The target is an ADP-ribosyl-(dinitrogen reductase) hydrolase from Massilia, or possibly one domain of it. The site combines a helical face carrying E8, F11 and M12, the loop just beyond it, and a pair of strands running from F49 to L58, with K53 and D54 in the turn between them.

Target sequence: MITAAEIEQCFMNREGGLCVDTRAHHLTDPLTNWFVAKTDQNRVLKIMFVPVKDGVELKSAYEATVEICRIYNKYAKP

The binder is a nanobody, and it starts as: DVQLVESGGGLVNPGGSLRLSCAASGRTSDFNIMGWFRQAPGKEREFVVAIFKGGNTLDAVSLEGRFTISRDNAKNTVYLQINSLRPEDTAVYYCASQPRPGAGGIFHKSKAAYWGQGTLVTVSS

Here is the predicted structure of the unmutated complex.
Amino acid sequence: MITAAEIEQCFMNREGGLCVDTRAHHLTDPLTNWFVAKTDQNRVLKIMFVPVKDGVELKSAYEATVEICRIYNKYAKP
Amino acid sequence: DVQLVESGGGLVNPGGSLRLSCAASGRTSDFNIMGWFRQAPGKEREFVVAIFKGGNTLDAVSLEGRFTISRDNAKNTVYLQINSLRPEDTAVYYCASQPRPGAGGIFHKSKAAYWGQGTLVTVSS
Repeated sequence: MITAAEIEQCFMNREGGLCVDTRAHHLTDPLTNWFVAKTDQNRVLKIMFVPVKDGVELKSAYEATVEICRIYNKYAKP
Repeated sequence: DVQLVESGGGLVNPGGSLRLSCAASGRTSDFNIMGWFRQAPGKEREFVVAIFKGGNTLDAVSLEGRFTISRDNAKNTVYLQINSLRPEDTAVYYCASQPRPGAGGIFHKSKAAYWGQGTLVTVSS
């Protein structure tokens, strides 16, 4: 279970850039943004959100797999 | 309670720049997330940009990098640098604060706890 505090920590602790999910079978309107970051207790999460007219909405949060971390580190340079 | 006071609005030519300020006073825990919305004439208030206390930012996608938010935690003040101004940027700019991300929004019009009175930016056409 991922808490609101852990999600906040990931936004505060983000060191890399933001990715935009533009793959054809995942296209959304608005487009989904995502990043990988650690909580204060070193839990590694993938955070997905959408910027909308009214603000920024959380879409999902998952523990990041090794593969997701590899993809993030390759494509989401600061 | 938290008070937010914007300043820096004015009349500017297209292509120009402005720096808006939002000074916050009150409990610091109530402005862990701060940011800007804007409302153009005849339109709904819309999200522009947010900054967390740690310095990370979130932008509306349509801003094309023309808006830069920064934060001075010692002064409890956020700044919005607006470059390459266009007539469509004409709006009242509102500062807002949110204590923490909620289930319904990381930084969201419906979740903001405090709002400033707004500062008008006019870009001549």

Numbering is sequential along each chain, with no antibody scheme applied. All structures and outcomes here are computed predictions, and real binding may differ.

Round 1 is G to R at position 54 in CDR2, where the glycine only grazes target M12. What this does to predicted binding, relative to the starting design, is improve it. The arginine lies against target E15 and forms a salt bridge, although binder N56 gives up some backbone hydrogen bonds. A long side chain probably reaches surface that glycine leaves unused. This becomes the current lead.

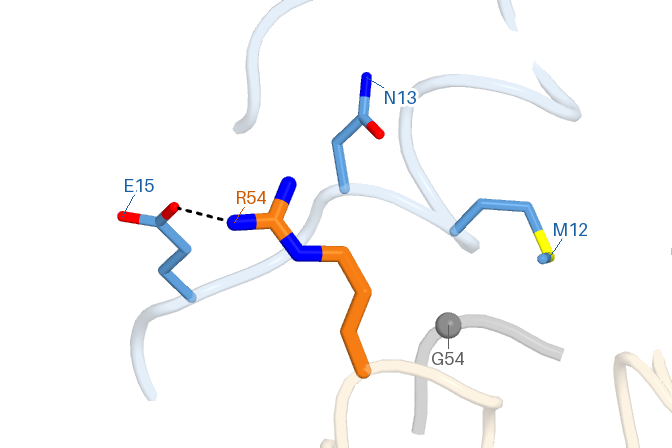
G to R at position 54 near target M12, N13 and E15, with the old side chain gray, the new one orange and target residues blue. Dashes in these pictures mark polar contacts in a single prediction; the text goes by what most predictions agree on, which may be fewer bonds.

Round 2 is F to V at position 107 in CDR3, whose contact is a backbone hydrogen bond to target V56. Checked in silico, it looks like a downgrade. That bond survives, while binder P101 loses its packing on target F11. The ring may help shape CDR3, so the phenylalanine stays.

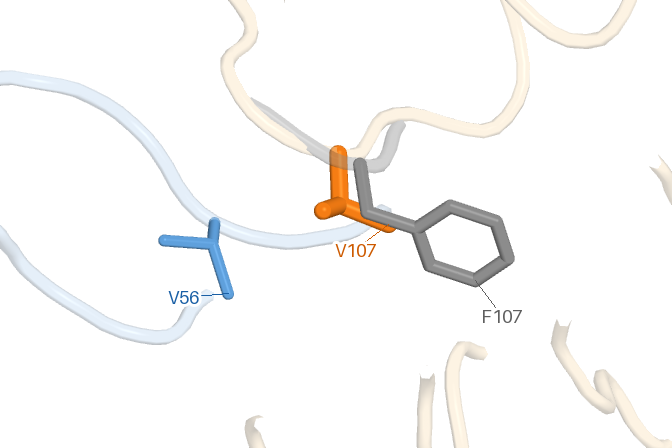
F to V at position 107, beside target V56.

Round 3 combines L to D at position 58, F to Q at position 107 and H to T at position 108. Binder L58 in CDR2 sits against target F11, L18, F49 and V56, F107 pairs with the V56 backbone, and H108 touches target D54 and hydrogen bonds to E57. Versus the current lead, this is predicted to bind far worse. No reliable binding pose emerges. Burying a carboxylate among hydrophobic residues is a plausible cause, but the three substitutions can't be separated, and none is kept.

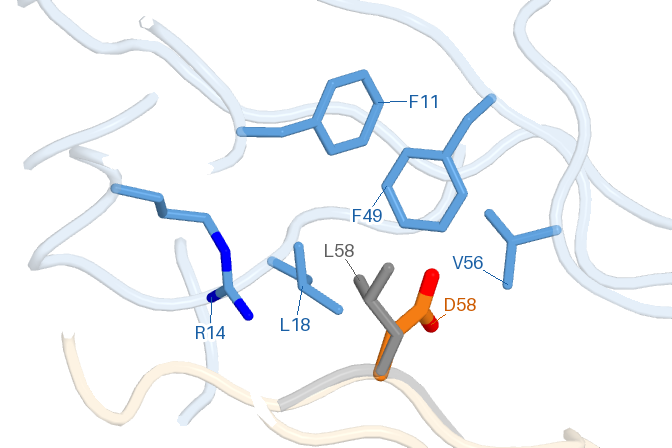
L to D at position 58, overlaid on the earlier pose with target F11, R14, L18, F49 and V56.

Round 4 is P to V at position 101 in CDR3, where the proline rests on target E8, F11 and M12. The modelled effect on binding is an improvement. Valine packs on E8 and hydrogen bonds to it through the backbone, plausibly because it has the amide NH that proline lacks. Binder R54 also trades target E15 for packing on M12 and a hydrogen bond to N13, so the earlier salt bridge seems dispensable. V101 joins R54 in the current lead.

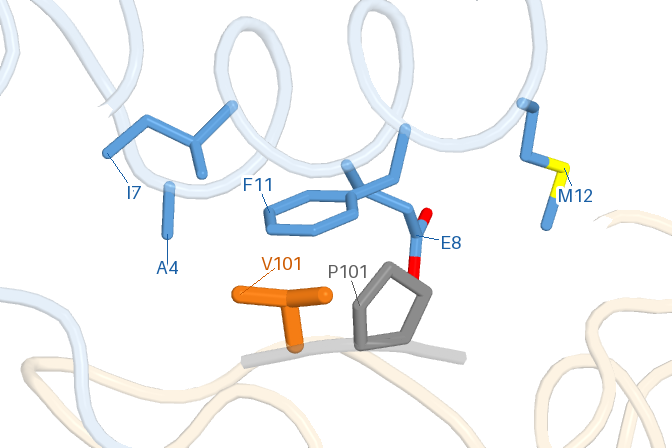
P to V at position 101, with target A4, I7, E8, F11 and M12.

Round 5 is T to S at position 57 in CDR2, a residue that now only brushes target R14. In silico, this comes out as a step down. Serine brushes R14 too, so the contacts don't explain the result. The threonine is retained.

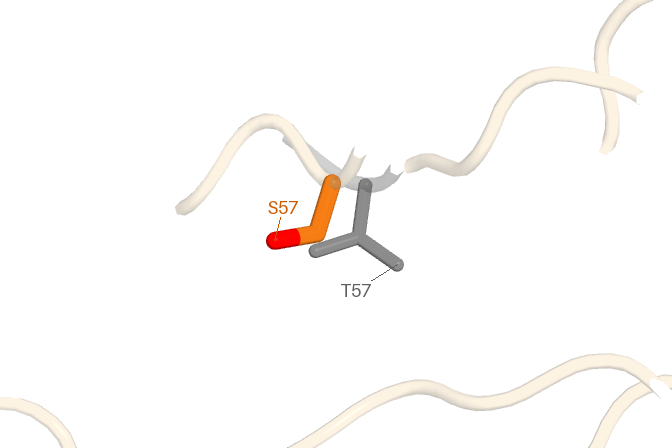
T to S at position 57, with no target residue close enough to draw.

Round 6 is L to V at position 58, where the leucine now lies on target F11, F49 and V56. Against the current lead, it is expected to bind about equally well. Valine keeps F49 and V56 but drops F11, and binder T57 regains a backbone hydrogen bond to target R14. A smaller hydrophobe seems adequate for this patch, though with no gain the leucine stays.

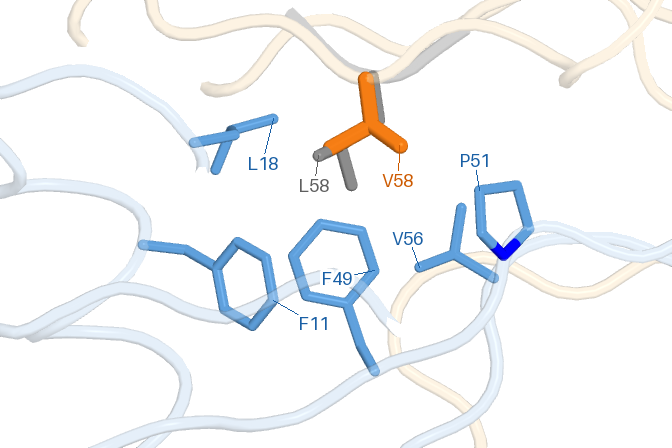
L to V at position 58, among target F11, L18, F49, P51 and V56.

Round 7 is F to G at position 107, again the residue paired with the backbone of target V56. What this does to predicted binding is reduce it sharply. The V56 bond disappears, as do the backbone bonds from binder V101 to target E8 and from binder G104 to target L58. Flexible glycine probably loosens the whole loop, which fits a structural role for the ring. The lead is unchanged.

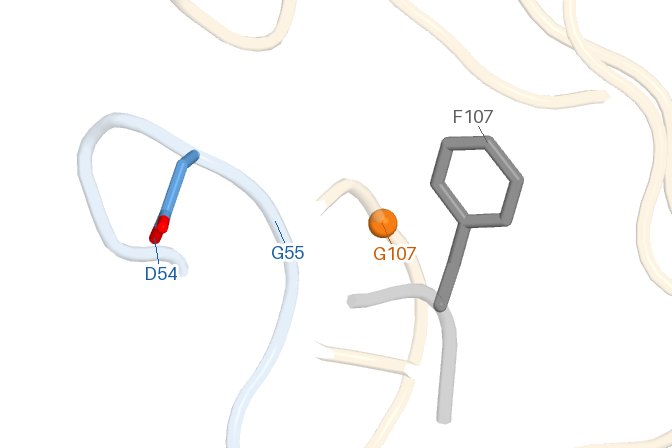
F to G at position 107, near target D54 and G55.

Round 8 brings T to I at position 57, F to L at position 107 and K to T at position 109. Binder T57 skims target R14, F107 bonds to the V56 backbone, and K109 in CDR3 holds target D54 by packing, a backbone bond and a salt bridge. The computed result looks like a downgrade. I57 still skims R14, L107 loses the V56 bond, and T109 loses the salt bridge. Position 107 is a reasonable suspect given the earlier rounds, but it isn't isolated here. All three are dropped.

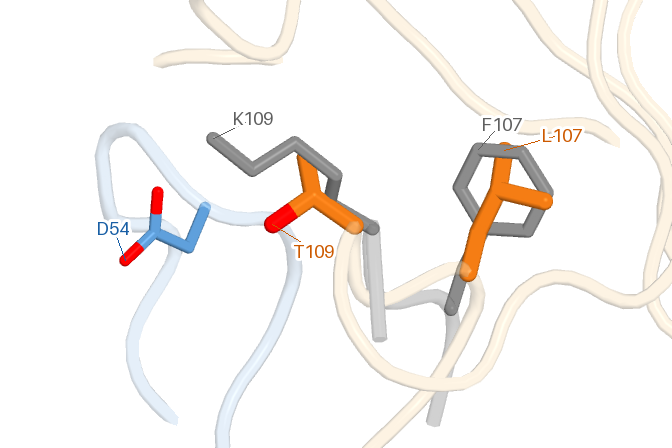
K to T at position 109 and F to L at position 107, with target D54.

Round 9 is R to Q at position 54, R to G at position 100 and H to Q at position 108. Binder R54 contacts target M12 and N13, R100 in CDR3 forms a salt bridge with target E8, and H108 engages D54 and E57. Compared with the current lead, the variant is predicted to bind worse. Q54 keeps only M12, and G100 and Q108 make just glancing contact. The lost polar interactions probably matter, in unknown shares, and the lead stands.

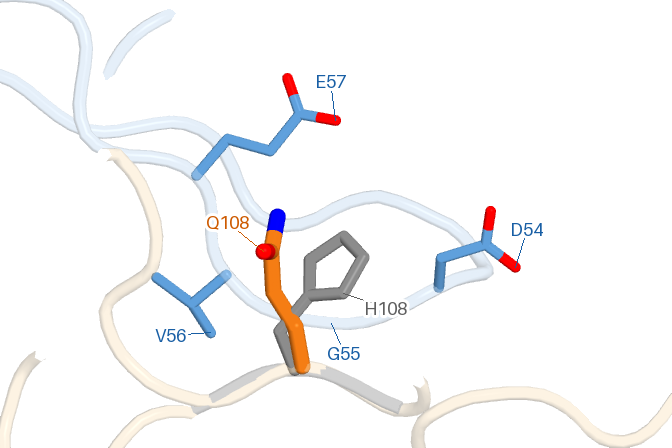
H to Q at position 108, alongside target D54, G55, V56 and E57.

Round 10 is N to F at position 32, T to Q at position 57 and V to Y at position 101. Binder N32 in CDR1 rests on target M12, T57 is at the fringe of R14, and V101 holds E8. The expected effect on binding is a reduction. F32 reaches target F11 and M12, but Q57 has no steady contact and Y101 hardly meets E8. The pose shifts, leaving binder R54 near the like-charged target R14. Two new rings may crowd the helix, and the set is discarded.

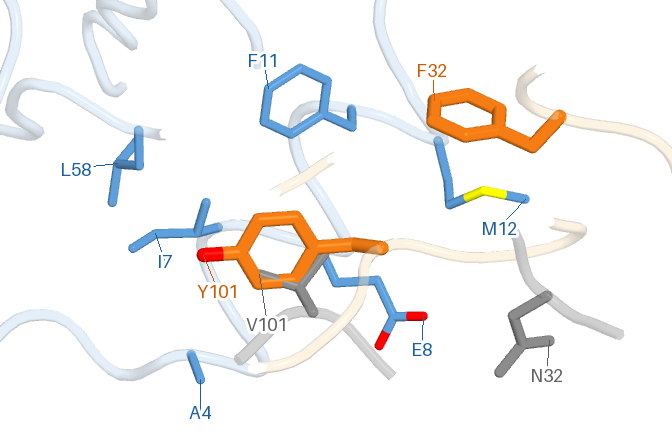
V to Y at position 101 and N to F at position 32, with target residues including E8, F11 and M12.

Round 11 is K to N at position 109, the lysine that grips target D54. Checked in silico, it looks like a wash. Asparagine keeps the packing and backbone bond without the salt bridge, suggesting the charge adds little, perhaps because water competes for it. K109 remains.

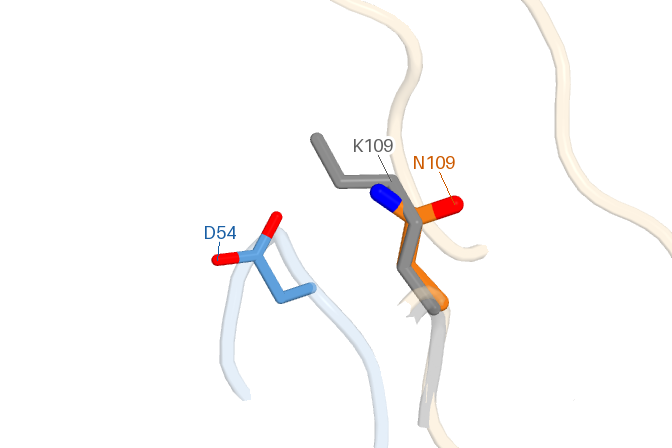
K to N at position 109, next to target D54.

Round 12 is I to M at position 33 in CDR1, which lightly touches target E8. Versus the current lead, predicted binding is about the same. Methionine makes equally faint contact, so there seems to be little for it to grip. The isoleucine stays.

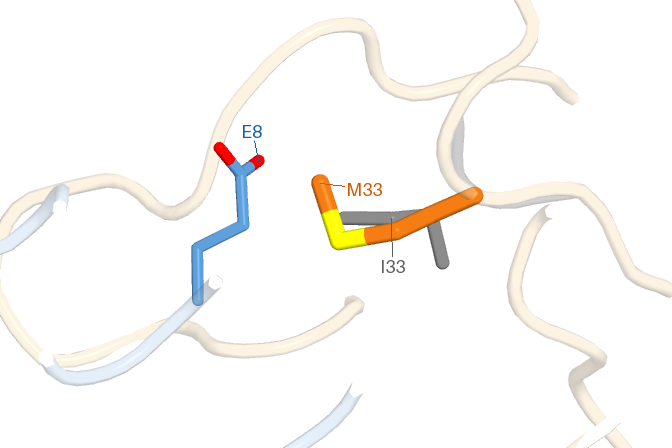
I to M at position 33, near target E8.

Round 13 is F to I at position 52 in CDR2, where the ring lies on target F11 and M12. What this does to modelled binding is cut it severely. Isoleucine contacts F11 and F49 and leaves M12, while binder N32 also loses M12 and binder N56 loses a hydrogen bond to target R14. Hydrophobicity alone apparently can't replace the flat ring, and F52 is kept.

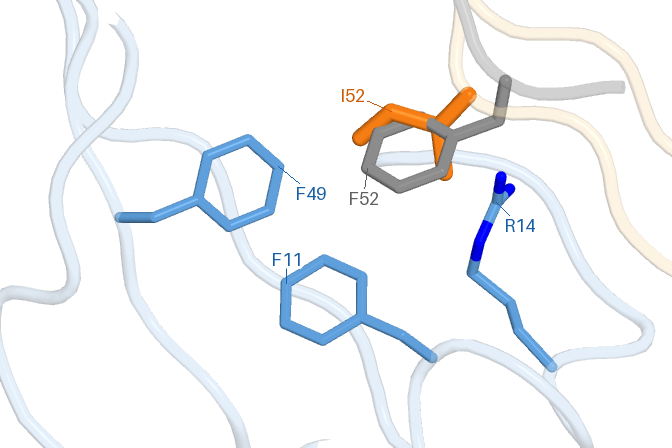
F to I at position 52, with the old binder overlaid on the new pose beside target F11, R14 and F49.

Round 14 is F to Y at position 52, the same ring on target F11 and M12. In silico, this is a large downgrade. Tyrosine keeps both contacts, yet binder R54 comes off M12, and hydrogen bonds from binder N56 to target R14 and binder V101 to target E8 vanish. There may be no room for the hydroxyl, which would make this a tight fit for phenylalanine. The lead holds.

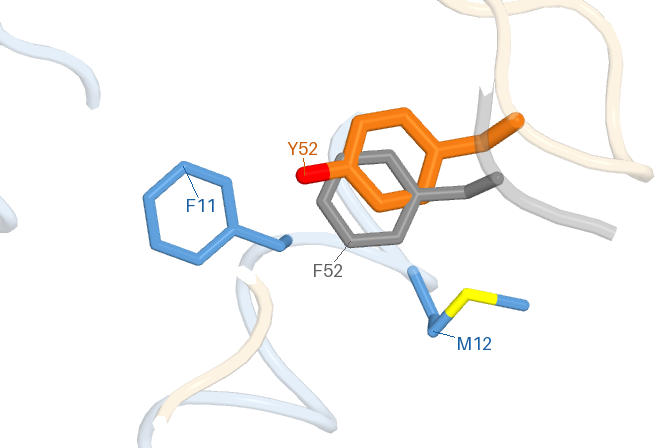
F to Y at position 52, against target F11 and M12.

Round 15 combines F to G at position 52, L to V at position 58 and I to L at position 106. Binder F52 covers target F11 and M12, and L58 covers F11, F49 and V56. I106 in CDR3 packs on target F11, V56 and L58 and pairs with the V56 backbone. Against the current lead, this is predicted to bind much worse. G52 scarcely reaches the helix, V58 keeps the leucine's partners, and L106 packs on F49 and V56 with its backbone bond intact. Since V58 alone is neutral, the missing ring is the likeliest cause, though L106 may contribute. Nothing carries forward.

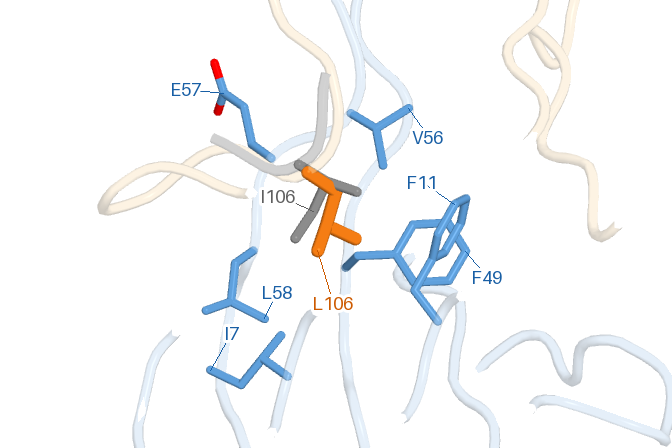
I to L at position 106, with target I7, F11, F49, V56, E57 and L58.

Round 16 is G to S at position 104 in CDR3, which shares a backbone hydrogen bond with target L58. It does essentially nothing to predicted binding. The bond persists, so a small side chain seems to fit without adding anything. Glycine is retained.

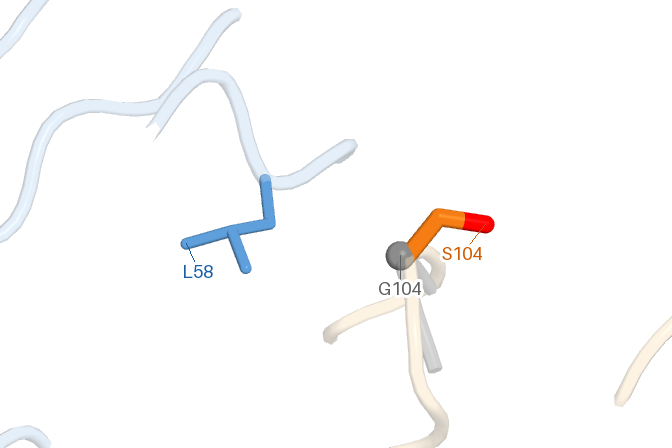
G to S at position 104, beside target L58.

Round 17 is N to R at position 32, A to G at position 103 and G to L at position 105. Binder N32 rests on target M12, while in CDR3, A103 has no steady contact and G105 just grazes target V56. Checked in silico, the combination looks like an upgrade. R32 stays on M12, G103 remains uninvolved, and L105 packs against target E57, while binder I106 lets go of target L58. The added packing along the strand could explain the gain, but no substitution is tested alone. All three enter the current lead.

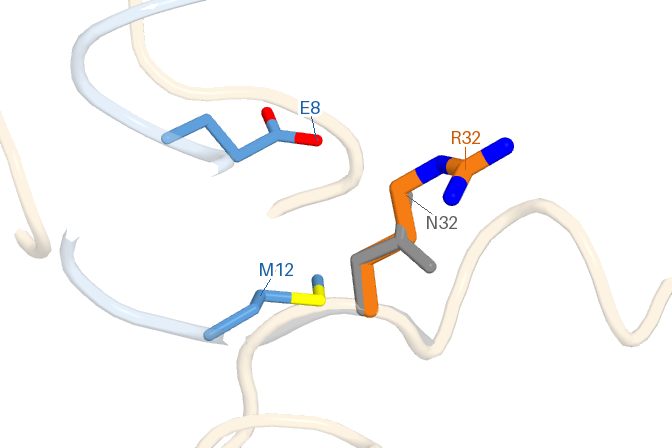
N to R at position 32, with target E8 and M12.

That design, carrying R32, R54, V101, G103 and L105, is the best overall and is predicted to bind far better than the start, with a confidently modelled interface.

Final sequence: DVQLVESGGGLVNPGGSLRLSCAASGRTSDFRIMGWFRQAPGKEREFVVAIFKRGNTLDAVSLEGRFTISRDNAKNTVYLQINSLRPEDTAVYYCASQPRVGGGLIFHKSKAAYWGQGTLVTVSS

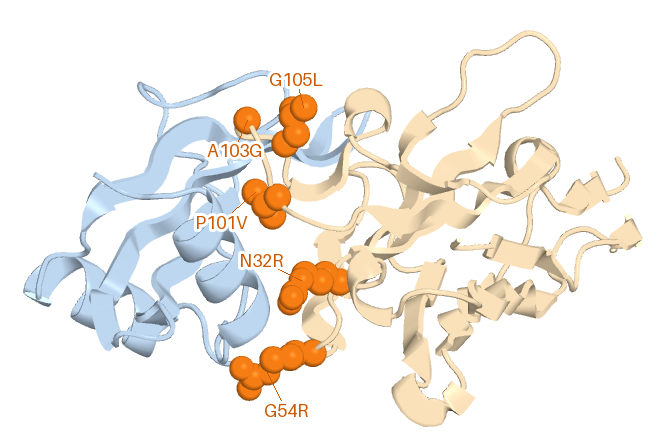
The final complex, with the target pale blue, the binder pale orange and side chains that differ from the start as orange spheres.

For this target, the predictions favor hydrophobic cover over F11, M12, F49 and V56. That means phenylalanine specifically at binder position 52, leucine or valine at 58, and I106 alongside. They also favor backbone pairing with the target's K53 to L58 stretch, supplied by framework F47 and by CDR3 positions 104, 106, 107 and 109, with phenylalanine at 107 apparently supporting the loop.

Around that core, the models prefer arginine at binder position 54, threonine at 57 and valine at 101, with R32, G103 and L105 supported only as a set. Binder R100 and H108 are worth keeping opposite target E8 and E57, though neither is tested alone, and positions 33, 104 and 109 tolerate the single swaps tried. Avoid a smaller or hydroxylated residue at 52 and a smaller one at 107 and, on weaker evidence, a charge at 58 or bulky rings at both 32 and 101.